Q: What chemical problem does this site pose?

A: The target, the small subunit of bacterial exodeoxyribonuclease 7, presents a largely helical surface where acidic and basic side chains surround a few hydrophobic ones. An antibody Fv has to cover the greasy spots while accommodating both kinds of charge. All structures and binding effects here come from prediction, not laboratory measurement.

Q: The target sequence is: MTKFNFEKAMERLEQIIDNLESGNLSLDESIKVFEEGVELSKKCYEKLSKAELKVKQLIKTDSGEFELGLFSEENQ

The starting Fv is: VH: EVQLVESGGGLVQPGGSLRLSCAASGFTFDFGYVHWVRQAPGKGLEWVASIYALFESTYYADSVKGRFTISADTSKNTAYLQMNSLRAEDTAVYYCARDGADKNNVLPVGILYWGQGTLVTVSS VL: DIQMTQSPSSLSASVGDRVTITCRASQSIYSFLAWYQQKPGKAPKLLIYSASSLQSGVPSRFSGSRSGTDFTLTISSLQPEDFATYYCQQYLSNPLTFGQGTKVEIK

A model of the two together, with the target as the first chain:
């Protein structure tokens, strides 16, 4: 399986949004196109969440000391 | 011109393995589904497997689940069907097929493009 | 799984006849129904998508319609080149499923 391509995913999402806004799709077609958009958005979110977790793990591994640095940026 | 070309079919004994390939030209596998659909001699069409490479999603018919694996290499514009533990009932022409999705098209139309098919015969 | 029941399994008709083939879905598939034509030794060819939309390059004598879960392919005036087997197929969800096919023979 190839690596997930965020650029292609964003390109496809833009296509989907443009077509939904155009008004040229039937209701059924719009629902199916929308479902593709939802699935793609979920996949993007899933991949971003995994990347965020990996960054937090790397910072934690490098820095028993640097974990406090993350606190200052997120504690608002 | 859009073309799908299957290869890798042949005669194999029960329990054997084959790998089918589907090379695409005239479009890319970035968007949309690629399918394998088979047709036993004198019989109707049966969906086998699908992949949407961008979603990293694969789907299989119950009759082949656990034995067949669909994959795609988008850099080579090629899809594959690895068939293991083959049985006599897997004998069929195997078509590579896909929808019309590409960088300019989101319209869901079912299967727009079909390859010519490659024959797989499972016989002792 | 969504079963597609197609009828008749075969028919014979004369050039110029109006031919009707029906397909019933076991549950709602909305309009996500395609019709394919397959000639002997050839791959299927898309005729109709979204139940009633004519694919580019397909003659206007082909049409599709929907009533609930019942779908119809109509050939208004059968031509010699329409000798083929026709399949319906739902594409709402996996597993994709086909009708069993209708063989049209021209007298």

Numbering runs sequentially along each chain, and antibody residues are marked VH or VL. Is binding lost with two CDR-L1 swaps, VL Y to V at position 30 and S to K at position 31?

A: Yes, predicted binding declines. VL Y30 only grazes target D28, but VL S31 hydrogen-bonds to it through both backbone and side chain. Lysine may be too long for that close fit, although the candidate has no reliable pose to confirm this.

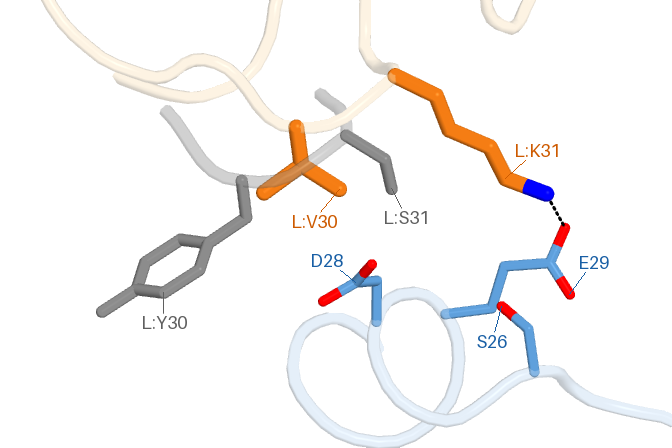
VL S31K and Y30V near target S26, D28 and E29, with old side chains gray, new ones orange and target residues blue. Throughout, dashed lines are the polar contacts of just the one model drawn; some don't hold up in repeat predictions, and the text doesn't count them.

Q: Is VL F to Y at position 32, with Y to M at position 49, an upgrade over the starting design?

A: No, it is a large predicted downgrade. VL F32 in CDR-L1 rests against target D28 and K32, while framework VL Y49 just brushes E29. The new hydroxyl might crowd the site, but the modelled placement is too uncertain to blame either swap.

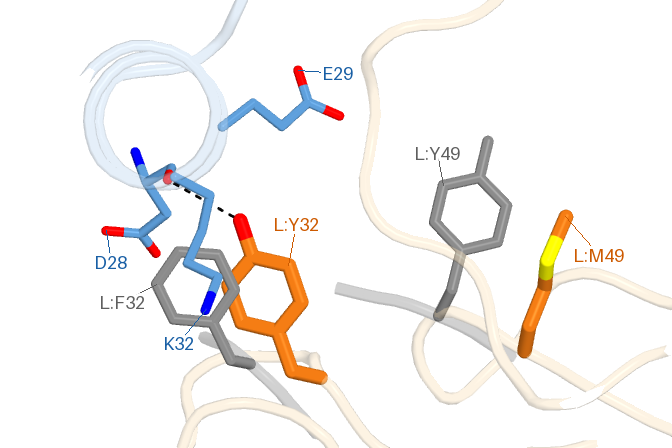
VL F32Y and Y49M near target D28, E29 and K32.

Q: Would CDR-H3 swaps VH V to A at position 106 and P to R at position 108 bind better or worse?

A: Neither; the prediction is about the same. Alanine gives up nearly all of valine's packing on target R12, Q15, I16, N19 and V33. Arginine drops proline's contacts with K32 and V33 but forms a salt bridge to E29, which may compensate. Neither swap is kept.

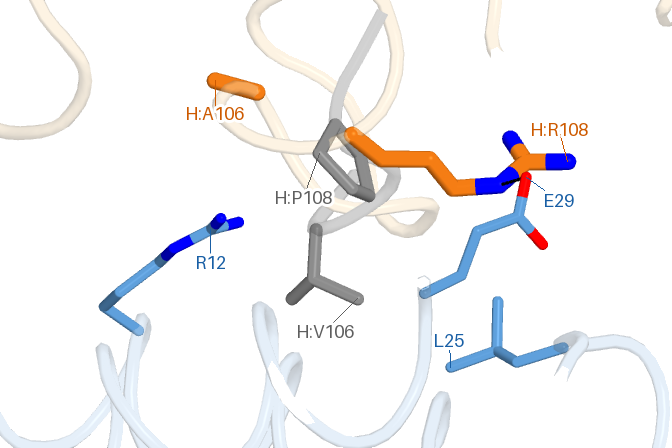
VH V106A and P108R near target R12, L25 and E29, with the old binder laid onto the new pose.

Q: What is the expected effect of VH K to R at position 103, with VL Y to S at position 30?

A: They are expected to diminish binding. VH K103 in CDR-H3 bonds to target Q15 through its backbone, which arginine could also do, and VL Y30 hardly reaches D28. These contacts don't explain the decline, and no dependable pose emerges.

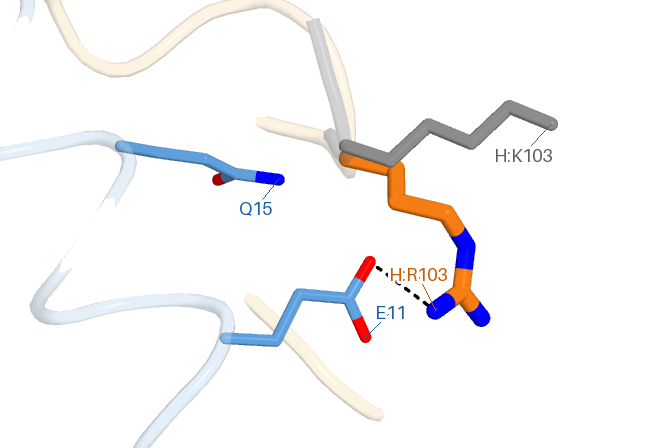
VH K103R near target E11 and Q15.

Q: Is binding lost with VH V to Q at position 106 and VL F to W at position 32?

A: Yes, predicted binding falls sharply, leaving no trustworthy pose. Glutamine puts a polar amide where valine meets target I16 and V33, and tryptophan enlarges the ring lying on D28 and K32. Either could be responsible.

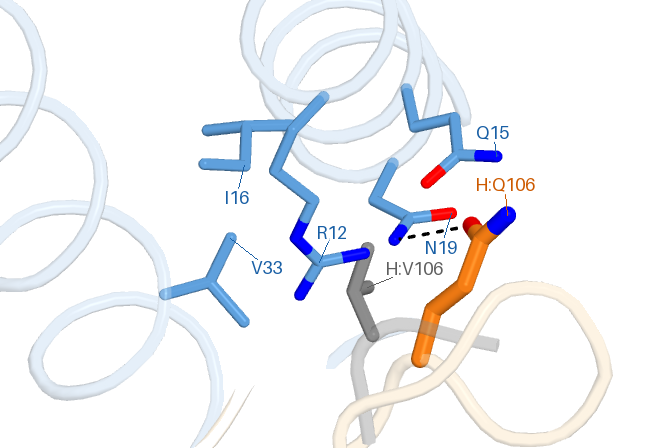
VH V106Q near target R12, Q15, I16, N19 and V33.

Q: Is VH D to H at position 30, with E to R at position 56, an upgrade?

A: No, it is a steep computed downgrade. VH D30 in CDR-H1 forms a salt bridge with target K8, and VH E56 in CDR-H2 with K43 and K47. The new pose is uncertain, but removing both acids and putting arginine near lysines plausibly trades attraction for repulsion.

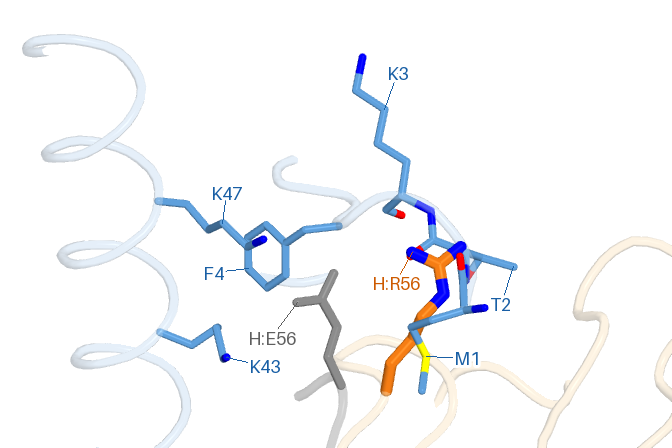
VH E56R near target M1, F4, K43 and K47, with the variant laid onto the earlier pose.

Q: Would VH Y to F at position 52, with A to I at position 101, bind better or worse?

A: Much worse in the prediction, with no settled placement. VH Y52 in CDR-H2 lies against target E36 and hydrogen-bonds to it, which phenylalanine's side chain cannot do. Isoleucine also adds bulk in CDR-H3 where alanine skims R12, so the cause stays open.

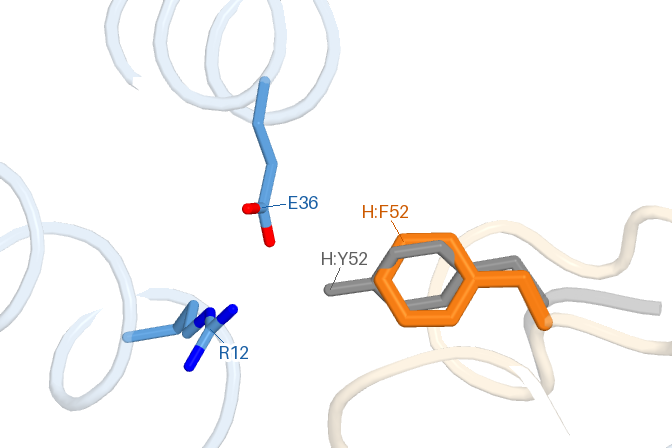
VH Y52F near target R12 and E36.

Q: What is the expected effect of VH F to L at position 55 and V to Y at position 106?

A: They are expected to enhance binding greatly. VH L55 in CDR-H2 keeps the packing on target E39 and L40 and the backbone bond to K43. VH Y106 rests on N19, losing valine's other contacts, and VH D102 loses its backbone bonds to R12 and Q15. The contacts don't account for the gain. Both swaps carry forward in the best design so far.

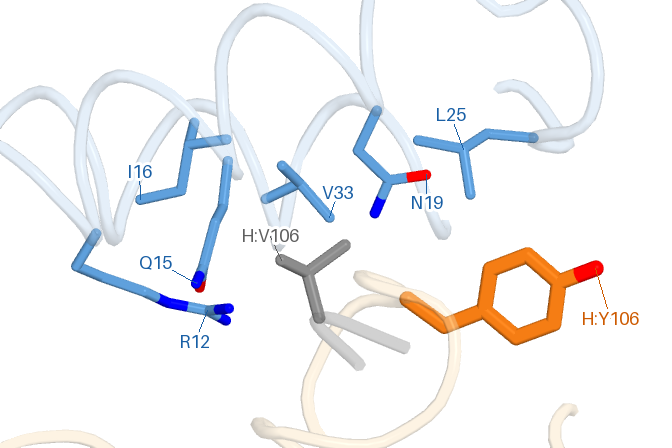
VH V106Y near target R12, Q15, I16, N19, L25 and V33.

Q: Is binding lost with VH T to A at position 28 and L to V at position 107?

A: No, predicted binding is preserved. CDR-H1 loses a marginal touch on target K8. In CDR-H3, valine settles against L25 and E29, where leucine only brushed N19 and E29. These small changes bring no clear benefit and are left behind.

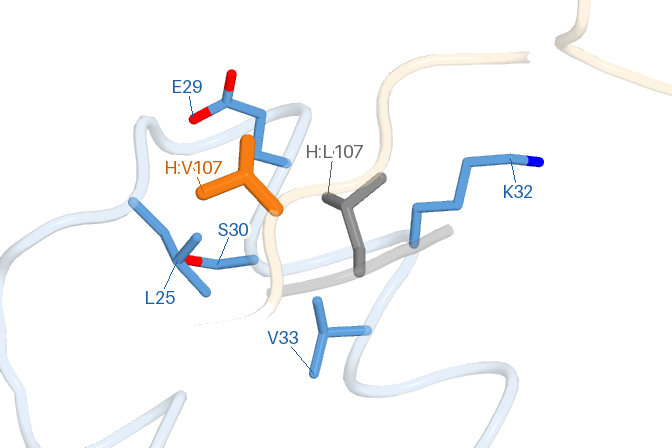
VH L107V near target L25, E29, K32 and V33.

Q: Is VH L to I at position 55, with VL L to V at position 92, an upgrade over the best design so far?

A: No, it is a predicted downgrade. VH I55 still meets target E39 and L40 but loses the backbone bond to K43, while VL V92 in CDR-L3 keeps its own to K32. Branching next to the backbone may shift either loop unfavorably.

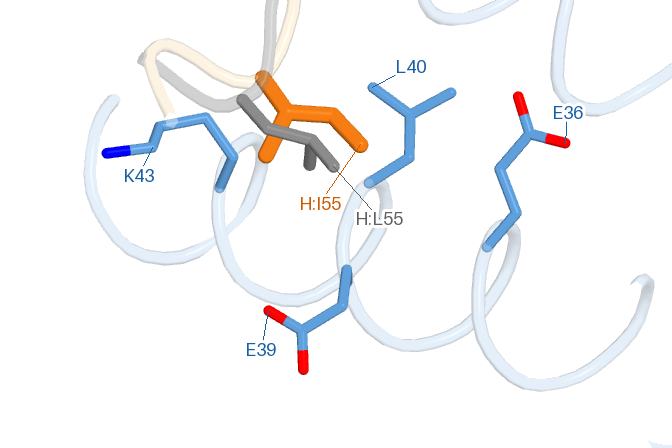
VH L55I near target E36, E39, L40 and K43.

Q: Would VH Y to K at position 52, with L to Q at position 107, bind better or worse?

A: Worse, as modelled. Lysine replaces tyrosine's packing and hydrogen bond on target E36 with a salt bridge. Glutamine bonds to the N24 backbone and lies against L25 and E29. Perhaps these new polar contacts cannot repay the loss of the ring.

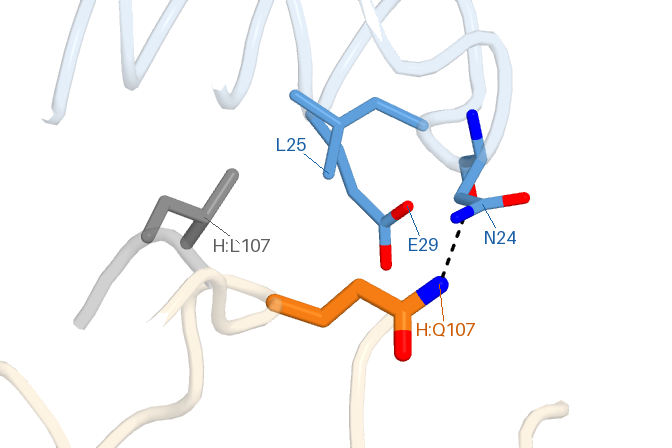
VH L107Q near target N24, L25 and E29, with the old binder laid onto the new pose.

Q: What is the expected effect of VH V to Y at position 34 and L to Y at position 55?

A: They are expected to diminish binding severely. VH Y55 retains leucine's contacts and adds packing and hydrogen bonds to target E36. Position 34 in CDR-H1 has no stable target contact either way, but a large ring there may distort the loop: VH D30 stops packing on K8.

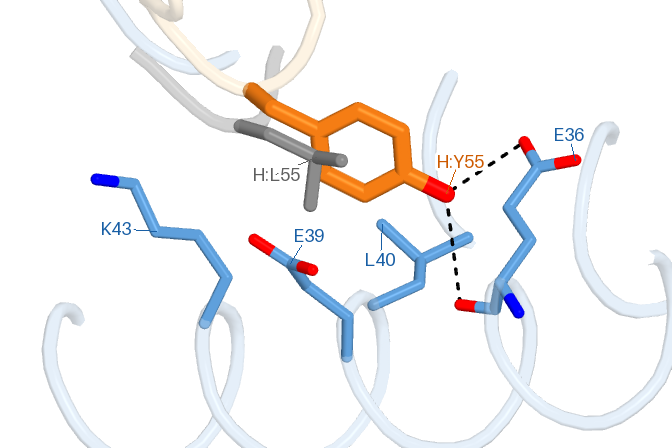
VH L55Y near target E36, E39, L40 and K43.

Q: Is binding lost with VH Y to A at position 52 and VL Y to S at position 49?

A: Yes, computed binding drops heavily. Neither small side chain holds a contact with the target. VL Y49 had only grazed E29, so losing the ring and hydroxyl on E36 seems the likelier cost.

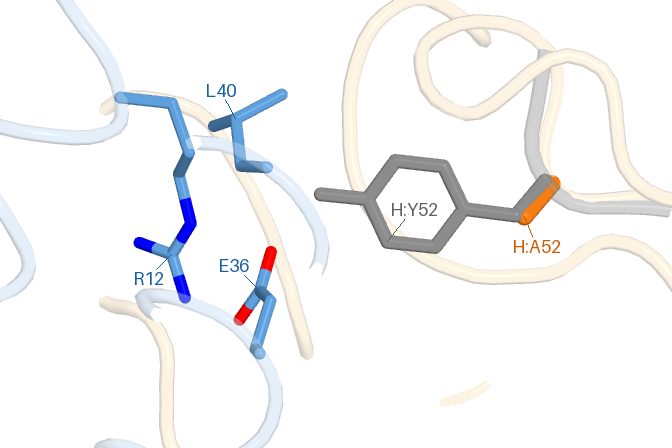
VH Y52A near target R12, E36 and L40.

Q: Is VH E to M at position 56, with VL L to Q at position 92, an upgrade?

A: No, it is a major predicted downgrade. Methionine lies against target K3 and F4, and the salt bridges to K43 and K47 vanish. VL Q92 keeps the backbone bond to K32, which points toward the missing charge without isolating it.

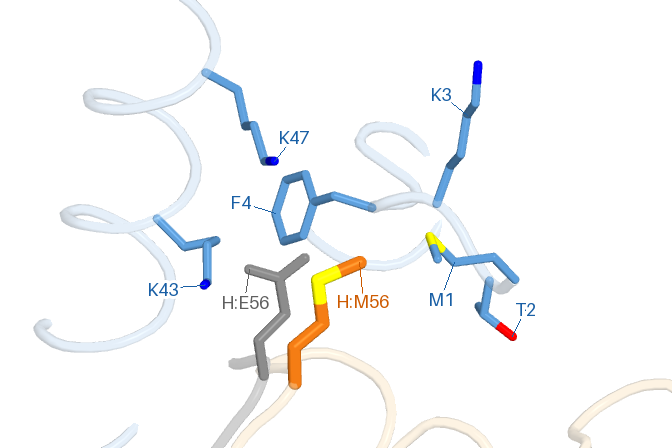
VH E56M near target K3, F4, K43 and K47.

Q: Would VH Y to T at position 52, with VL Y to S at position 91, bind better or worse?

A: Far worse in the model, and without a credible pose. Threonine has a hydroxyl but is probably too short to reach target E36. VL Y91 in CDR-L3 bonds to K32 through its backbone, and its ring may help support that loop.

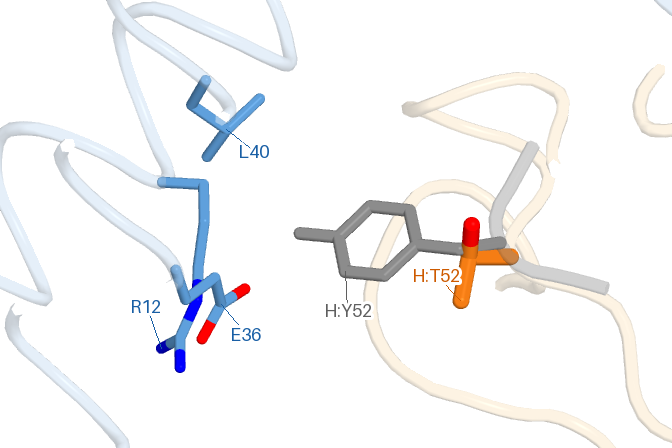
VH Y52T near target R12, E36 and L40.

Q: What is the expected effect of VH L to I at position 54 and VL F to D at position 32?

A: They are expected to diminish binding. In CDR-H2, isoleucine keeps target F4, K8 and A9 but loses L40. VL D32 gains a salt bridge to K32 yet sits close to the like-charged D28, and VL L92 loses its bond to K32. Repulsion and poorer packing may both contribute.

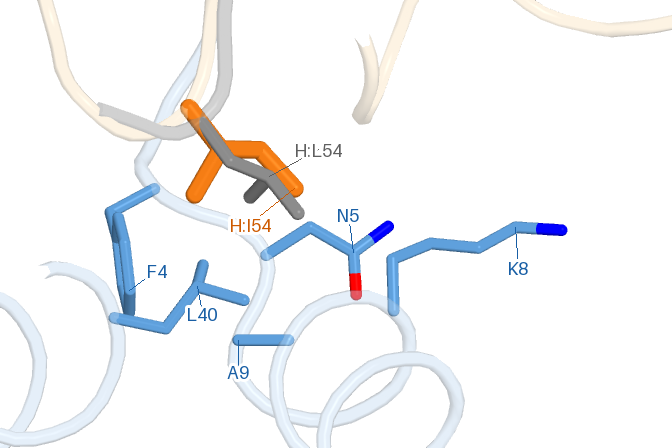
VH L54I near target F4, N5, K8, A9 and L40.

Q: Is binding lost with VH F to Y at position 31 and VL L to D at position 92?

A: No, the prediction is a gain. VH F31 in CDR-H1 was packing only on target R12. Tyrosine spreads across K8, E11, R12 and Q15, and hydrogen-bonds to E11 and Q15. VL D92 loses the backbone bond to K32, so tyrosine is the likelier source, though it is never tried alone. Both swaps join the best design so far.

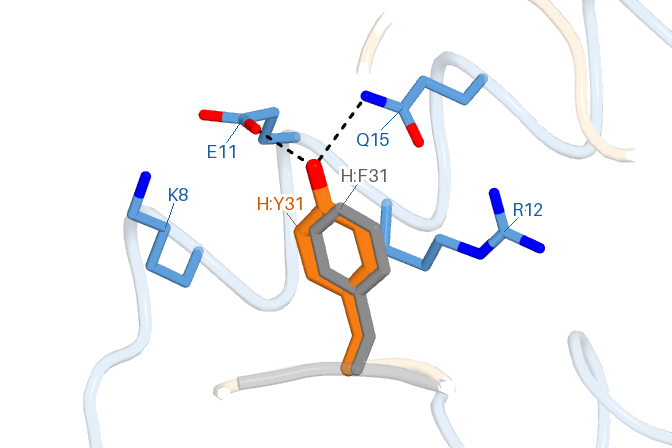
VH F31Y near target K8, E11, R12 and Q15.

Q: Is VH L to K at position 55, with Y to R at position 106, an upgrade?

A: No, it is a large predicted downgrade with no convincing pose. VH L55 covers target E39 and L40, while VH Y106 now packs on R12 and V33 and bonds to N19 through its backbone. Positive charges probably suit these partly hydrophobic spots poorly, with K43 and R12 nearby.

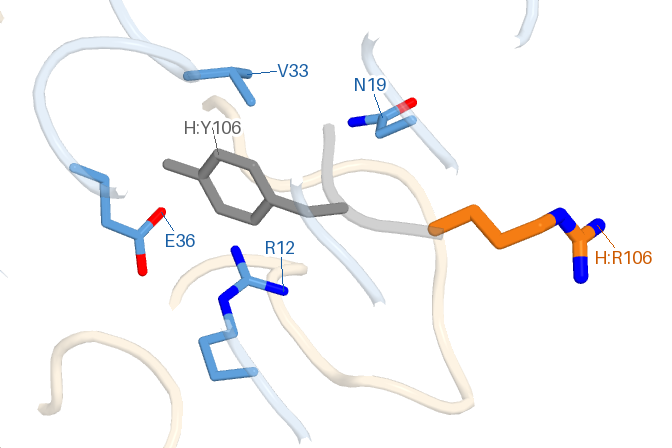
VH Y106R near target R12, N19, V33 and E36, with the variant laid onto the earlier pose.

Q: Which design comes out best overall?

A: The one carrying VH Y31, L55 and Y106 with VL D92. Its interface is confidently modelled, and its predicted binding is far better than the start's.

Its sequence is: VH: EVQLVESGGGLVQPGGSLRLSCAASGFTFDYGYVHWVRQAPGKGLEWVASIYALLESTYYADSVKGRFTISADTSKNTAYLQMNSLRAEDTAVYYCARDGADKNNYLPVGILYWGQGTLVTVSS VL: DIQMTQSPSSLSASVGDRVTITCRASQSIYSFLAWYQQKPGKAPKLLIYSASSLQSGVPSRFSGSRSGTDFTLTISSLQPEDFATYYCQQYDSNPLTFGQGTKVEIK

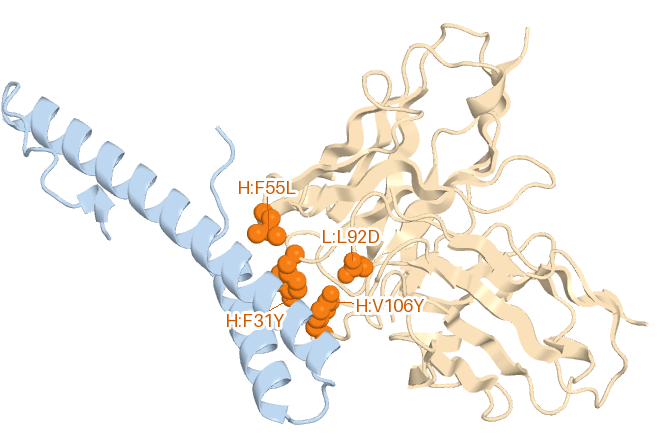
The final complex, with the target pale blue, the binder pale orange and side chains that differ from the start as orange spheres.

Q: What does this target want from a binder?

A: Because swaps come in pairs, individual preferences are inferences. The predictions favor tyrosines that both pack and hydrogen-bond: VH Y31 at target E11 and Q15, and VH Y52 at E36. They favor leucines at VH 54 and 55 around L40, uncharged packing from VH Y106 and P108 around V33, and acids at VH 30 and 56 facing K8, K43 and K47. VL S31 and S50 supply small hydrogen-bonding groups for D28 and E29, while VL F32 and Y91 hold K32.

They disfavor replacing VH Y52, removing the charge at VH 56, adding bulk at VH 34, and placing like charges beside target D28 or R12. Extra hydrogen bonds or salt bridges alone do not ensure better predicted binding.